Antibody Swaps Against a Curvibacter DUF695 Protein

Target, the DUF695 domain-containing protein from Curvibacter sp. PAE-UM: MATLVSAAAATEYPEGKQKWLVLERQGAKLPEIVTVLATLPAPEVRARFPVLLQVLWGYAPLANGLPTEEEIARGRDLYANLDRIFGQGGIYAMSRTGAGGRTMYYYVANPGSHAEALRQYFDSLPPTSVKVTKHSDPEWNSIRDVLNGVN

Starting antibody Fv, with heavy chain (HC) and light chain (LC) each numbered sequentially: VH: QVQLVQSGAEVKKPGASVKVSCKASGYNFLFYDINWVRQATGQGLEWMGGMDPGDGETGYAQKFQGRVTMTTNTAISTAYMELSSLRSEDTAVYYCVRVVGLYSSDGGDRNKQPWGQGTLVTVSS VL: QSVLTQPPSASGTPGQRVTISCSGSSSLNDEADFSWYQQLPGTAPKLLIYSNKYRPSGVPDRFSGSKSGTSASLAIGGLQSEDEADYYCAAKDFSGRVNLVFGGGTRLTVL

Predicted starting complex, target first:
Amino acid sequence: MATLVSAAAATEYPEGKQKWLVLERQGAKLPEIVTVLATLPAPEVRARFPVLLQVLWGYAPLANGLPTEEEIARGRDLYANLDRIFGQGGIYAMSRTGAGGRTMYYYVANPGSHAEALRQYFDSLPPTSVKVTKHSDPEWNSIRDVLNGVN
Amino acid sequence: QVQLVQSGAEVKKPGASVKVSCKASGYNFLFYDINWVRQATGQGLEWMGGMDPGDGETGYAQKFQGRVTMTTNTAISTAYMELSSLRSEDTAVYYCVRVVGLYSSDGGDRNKQPWGQGTLVTVSS
Amino acid sequence: QSVLTQPPSASGTPGQRVTISCSGSSSLNDEADFSWYQQLPGTAPKLLIYSNKYRPSGVPDRFSGSKSGTSASLAIGGLQSEDEADYYCAAKDFSGRVNLVFGGGTRLTVL
């Protein structure tokens, strides 16, 4: 099921506020919730942020693989801190939640400029499963593929 | 405990291929990268490439581009490195290693970076 | 292609402080993330320093790392005979998907 939802994360966009889609999908065996920008940013915005950082964050799941209310609140705290760290240097574009993991998708101009701040933030947390990976994605294909799959 | 266990030594002829396996245990396989590094006798460490088990993306050293393929089977937490068109100078010990990319932690000992025990590949005619 | 240059050898006496340099080529991104490895004879390498200056658990605090631009340094304080090993620097620059390079290694002798 897909619905259009305006999420708090969208207000840091260089071109103003963006609309969001919230999708519920049946993954391999468990449901997955996807929150994604409803439209791609303009080409000149995408060109300024060609590097995708994926922040994979592990949580203690319910039986259906989704987070408890407490883990949802922790996810909002994670977003608030990442938003502060990236500032105008990045755009939050999507998240995927399911099977005990949440992956947040940030497009950045210069990933190296954020590395120390990210390390300091994550090292300050209680023992938490976190992975941050870097991918070249100047065409924003990771977002485009999700949007193209929406009926 | 965090552990990487590699497949056994191989003897190959020039022109053949070799596929080395690396089974991970004691941590969440998706939260860390697997890299492959080799070392010929009396030589230094040489990075061959790395891969993200979460999405299957790879990066290969230019020297090996076109000859190396790195894959995983996430269901059994196992990484593979295949090197084709073998030459005598490919004789080396091949290691897999758990590597932190931009950041990794899995709630346990996030500072651990285990290496596999090494797989000797000998290429001789 | 980036290159890391280390001195081929270093030496010191027990109790001394020794440093090993690692100079990155001009093509290395100045946001590069350095690590250091110790390799004892006949064994797999062991991580000493990650992310320029951090020690994994179990590594004594007499090992310390630092970075200045595209160069890195490993310091070993209170040198002990078991520190005799080969030491490698490695760097990831985050300008591409994966761009990891090793230095040529430094053989440390404890006199």

All structures and outcomes here are computed predictions, and none has been measured in an experiment.

1. Are the CDR-H3 swaps HC S104N and HC R110K likely to hurt the starting design's interaction with the target? Result: No, they are predicted to help. HC R110 only grazes the target, whereas the lysine forms a salt bridge with D123 on a target helix. HC 104 stays at the fringe of target V130 and K131. Elsewhere, HC F31 gains packing against target W57 and G58, and LC E31 gains a backbone hydrogen bond to target K134. The salt bridge plausibly contributes, but neither swap is tested alone. This mutant becomes the template, the running best on which further swaps are made.

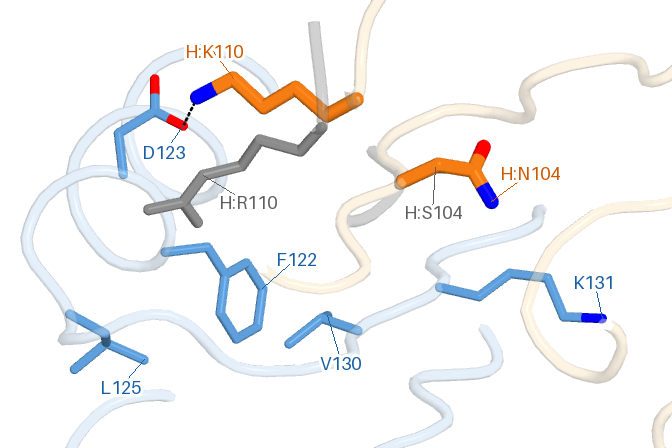
HC R110K and HC S104N beside target F122, D123, V130 and K131, with old side chains gray, new ones orange and target residues blue. Here and below, any dashes link polar atoms that lie close in one sampled model; the discussion ignores those that don't recur across predictions.

2. Would you rate HC G107S, in CDR-H3, as positive, negative or null for affinity? Result: Negative, the model predicts. The glycine shares a backbone hydrogen bond with T128 in a target loop. The serine finds no lasting contact, and the salt bridge from HC K110 to target D123 also disappears, so the cost may come from a wider shift in CDR-H3. The template keeps its glycine.

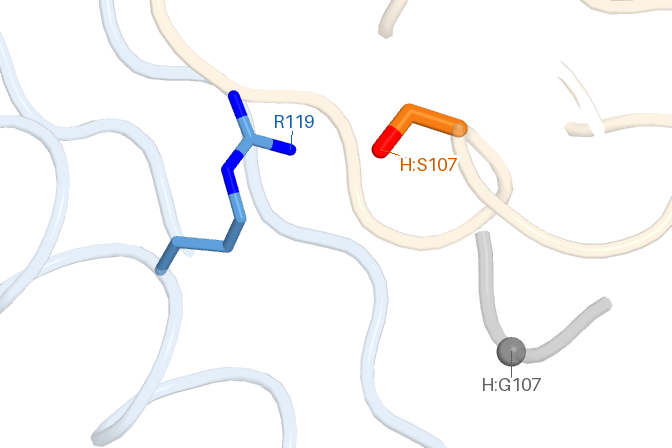
HC G107S with target R119, the old binder overlaid on the new pose.

3. Which direction does binding move with HC F31D in CDR-H1 and LC F94Q in CDR-L3? Result: Sharply downward, as modelled. In the template, HC F31 lies against target strand residues L56, W57, G58, S129 and V130. LC F94 rests on target K134 and H135 and pairs its backbone with target S136. The mutant cannot be placed reliably on the target. Trading two aromatic rings for polar groups probably sacrifices packing, though the share of each is unknown. Both swaps are dropped.

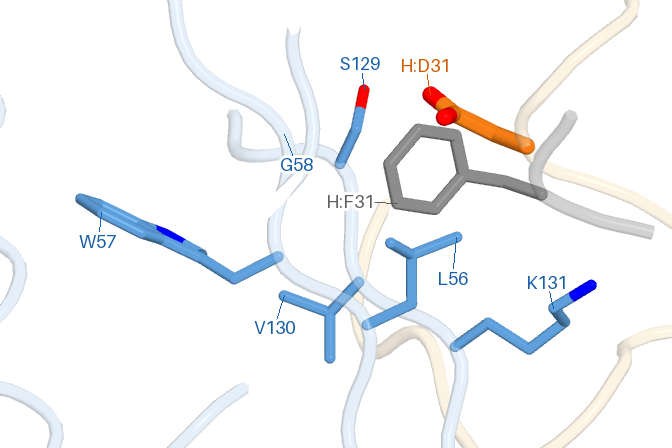
HC F31D, overlaid on the earlier pose, with target L56, W57, G58 and V130.

4. Is HC D106R, in CDR-H3, likely to hurt the interaction? Result: Yes, it is predicted to hurt badly. The aspartate only brushes target T128 and S129, yet with arginine no dependable complex emerges. Such light contacts do not explain the loss, though the loop may tolerate extra bulk or reversed charge poorly. The template stands.

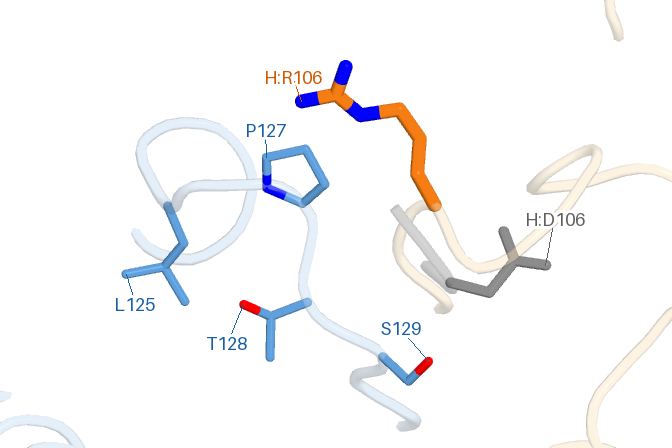
HC D106R beside target L125, P127, T128 and S129.

5. Are HC Y103R and HC S105A, both in CDR-H3, positive, negative or null for affinity? Result: Strongly negative, by prediction. HC Y103 spans a target helix (R119, F122) and strand (V130, V132), hydrogen bonding to target D123 and the V132 backbone. HC S105 bonds to the backbone of target T128 and V130. The mutant's binding geometry is uncertain. Arginine would plausibly fit poorly in a partly hydrophobic site beside positive target R119, and alanine removes a hydroxyl, but the effects cannot be separated. Neither swap is kept.

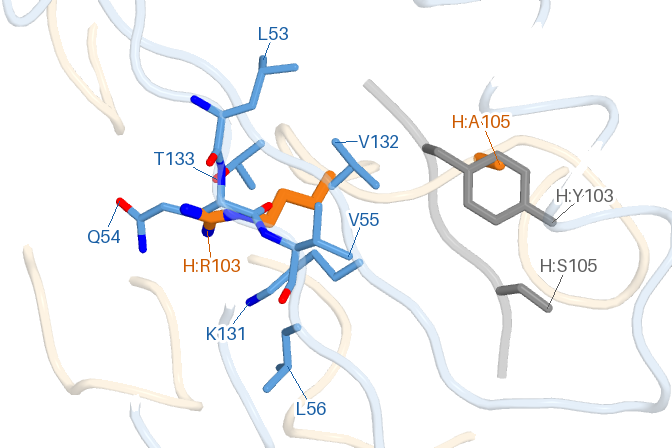
HC Y103R and HC S105A, overlaid on the earlier pose, with target L53, L56, K131 and V132.

6. Which way does binding move with HC F31Q alone? Result: Steeply downward in the prediction. The ring that covers target L56, W57, G58, S129 and V130 is gone, and the model finds no convincing fit. This single swap shows that the CDR-H1 position matters in itself, probably because a flexible polar amide cannot replace a broad nonpolar face. The template retains phenylalanine.

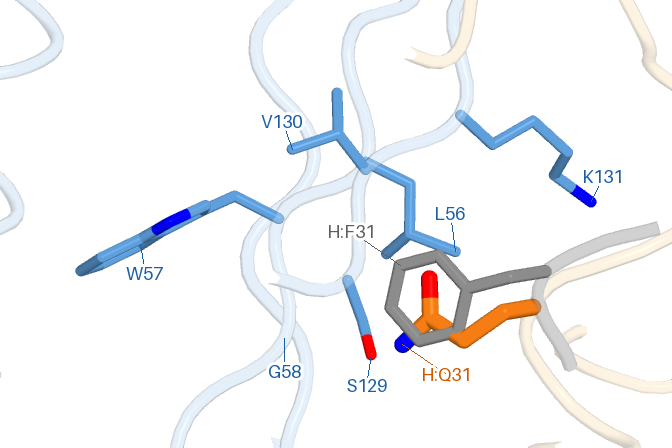
HC F31Q, overlaid on the earlier pose, with target L56, W57, G58 and V130.

7. Are HC D106L in CDR-H3 and LC Y54F in CDR-L2 likely to hurt the interaction? Result: Yes, the expected harm is large. LC Y54 leans on R119 and hydrogen bonds to E116, both on the target helix, while HC D106 makes only faint contact. The mutant has no trustworthy placement. Phenylalanine lacks the hydroxyl for that bond, but replacing HC D106 was already costly in mutant 4, so either swap could be responsible. Both are discarded.

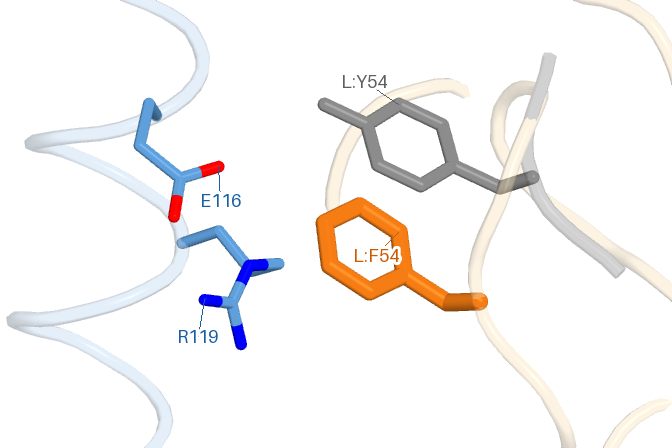
LC Y54F beside target E116 and R119.

8. How would you rate HC S105L in CDR-H3 with LC R97L in CDR-L3: positive, negative or null? Result: Very negative for predicted affinity. HC S105 bonds to the target backbone, and LC R97 lies along target Q54 and H135, hydrogen bonding to the glutamine. Where the mutant sits is unresolved. Leucine side chains cannot form hydrogen bonds, and one may be too bulky at HC 105, but neither swap is isolated. The template is unchanged.

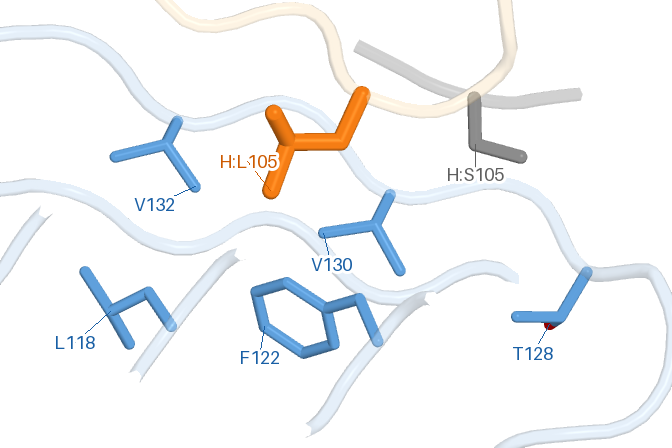
HC S105L with target L118, F122, T128, V130 and V132.

9. Which direction does binding move with HC L30R in CDR-H1 and HC G54N in CDR-H2? Result: Upward, the model predicts. HC L30 offers just a backbone hydrogen bond to target K131, which HC G54 scarcely reaches. Both new side chains press against target L56. The arginine also hydrogen bonds to the backbone of target loop residues G98 and A99, and the asparagine to target T103. Longer side chains with polar tips seem to suit this patch, though the credit belongs to the pair. This mutant becomes the template.

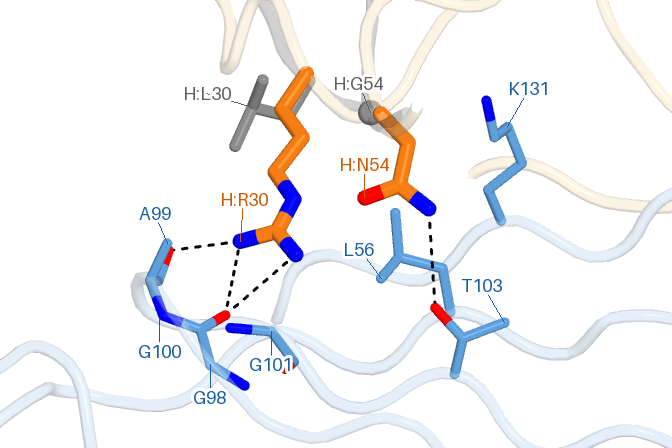
HC L30R and HC G54N beside target L56, G98, A99, T103 and K131.

10. Is LC R97K, in CDR-L3, likely to hurt the interaction? Result: No, the predicted interaction stays about the same. In the current template, the arginine rests against target H135. Lysine keeps that contact and adds packing and a hydrogen bond with target Q54, without a clear benefit. Either long, positive side chain appears to serve, and the template keeps arginine.

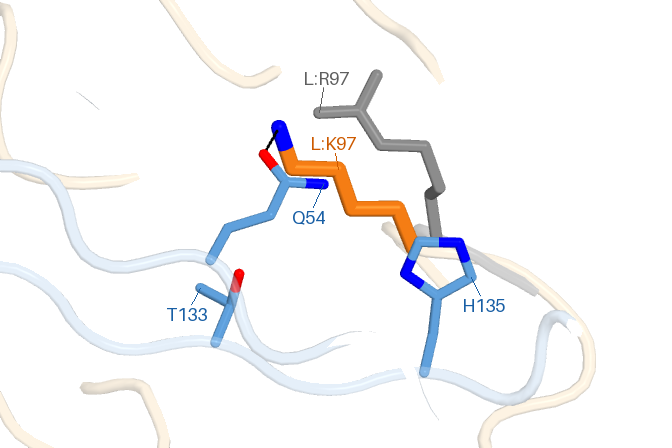
LC R97K beside target Q54, T133 and H135.

11. Would you call HC S105G in CDR-H3 with LC F94Y in CDR-L3 positive, negative or null for affinity? Result: Roughly null, as computed. Glycine preserves the backbone bond to target V130. Tyrosine, like phenylalanine, covers target K134 and H135 and bonds through its backbone to target S136, so its added hydroxyl seems to matter little. Neither swap is carried forward.

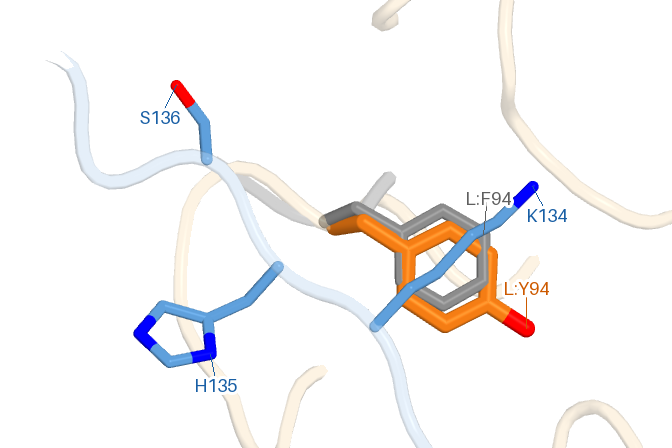
LC F94Y beside target K134, H135 and S136.

12. Which way does binding move with HC S105G alone? Result: Nowhere much; predicted binding stays about flat. In this template, the serine's steady contact is its backbone bond to target V130, which glycine also makes. The side chain therefore looks dispensable here, although the template retains it.

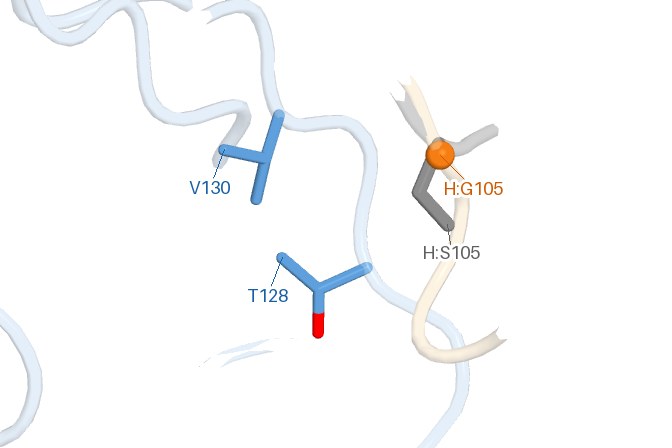
HC S105G beside target T128 and V130.

13. Is HC N28R, in CDR-H1, likely to hurt the interaction? Result: No, it is expected to help. The asparagine skims target S129, and the longer arginine also reaches target G58, Y59 and G100, all lightly. Nearby, HC R30 gains a backbone hydrogen bond to target K131. The new side chain's own contacts hardly explain the gain, which may reflect a better-seated loop. The swap joins the template.

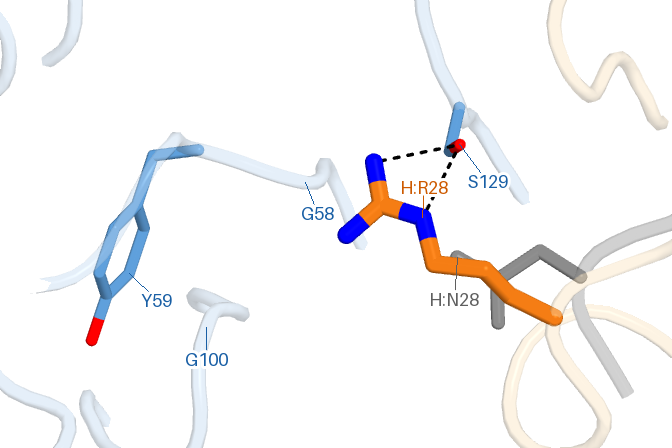
HC N28R beside target G58, Y59, G100 and S129.

14. Do HC G107N in CDR-H3 and LC G96T in CDR-L3 rate as positive, negative or null? Result: About null for modelled affinity. The asparagine loses glycine's backbone bond to target T128 and merely grazes that loop, while LC 96 remains marginal to target H135. HC N104 gains packing on target K131, and LC R97 a hydrogen bond to target Q54. However, HC R30 loses its bond to target K131, and LC F94 its packing on target H135. These changes may cancel out, and the template stands.

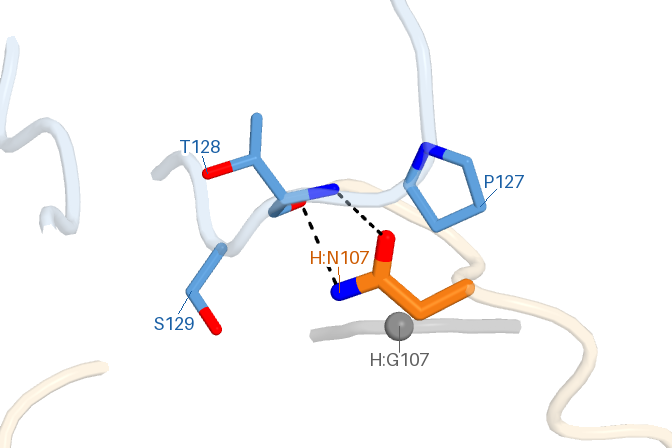
HC G107N beside target P127, T128 and S129.

15. Which direction does binding move with LC G96R, in CDR-L3? Result: It stays essentially level in the prediction. Arginine, like glycine, hardly meets target H135, suggesting a position with room to spare. New hydrogen bonds, from the HC L102 backbone to target R119 and from LC R97 to target Q54, bring no clear advantage. The swap is not adopted.

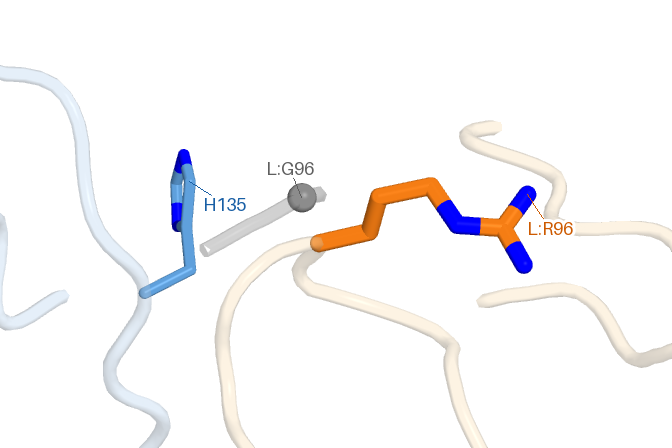
LC G96R beside target H135.

The best design overall is mutant 13, which carries HC N28R, L30R, G54N, S104N and R110K. It is predicted to bind far better than the starting design, and its interface is modelled with confidence.

Final sequence: VH: QVQLVQSGAEVKKPGASVKVSCKASGYRFRFYDINWVRQATGQGLEWMGGMDPNDGETGYAQKFQGRVTMTTNTAISTAYMELSSLRSEDTAVYYCVRVVGLYNSDGGDKNKQPWGQGTLVTVSS VL: QSVLTQPPSASGTPGQRVTISCSGSSSLNDEADFSWYQQLPGTAPKLLIYSNKYRPSGVPDRFSGSKSGTSASLAIGGLQSEDEADYYCAAKDFSGRVNLVFGGGTRLTVL

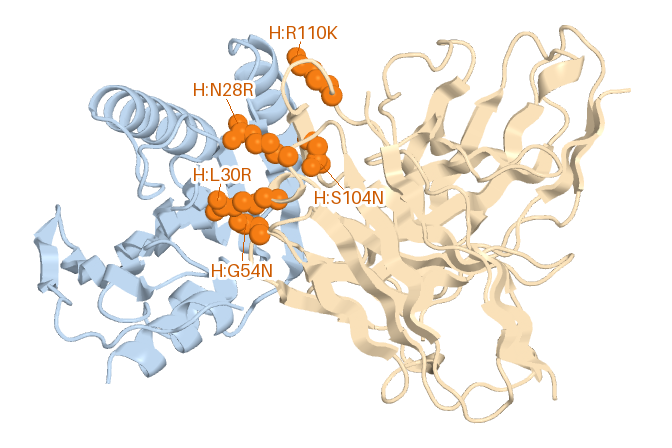
The whole final complex, with the target pale blue, the binder pale orange and side chains that differ from the start as orange spheres.

The predictions favor an aromatic ring at HC 31, lying across the target strands around L56 and V130. They also support tyrosine at HC 103 and LC 54, against the target helix, and phenylalanine or tyrosine at LC 94, though losses at these positions come only from paired swaps. CDR-H3 lays its backbone along target T128, V130 and V132, with serine or glycine acceptable at HC 105.

Around this core, the favored designs have arginine at HC 28, arginine at HC 30 together with asparagine at HC 54, and arginine or lysine at LC 97. Their charges complement the target's: HC K110 meets target D123, HC D33 and D52 meet target K131, and LC D33 meets target K134. The predictions argue against polar replacements for HC F31, bulky replacements for HC D106 and serine at HC 107, and they show little to gain at LC 96.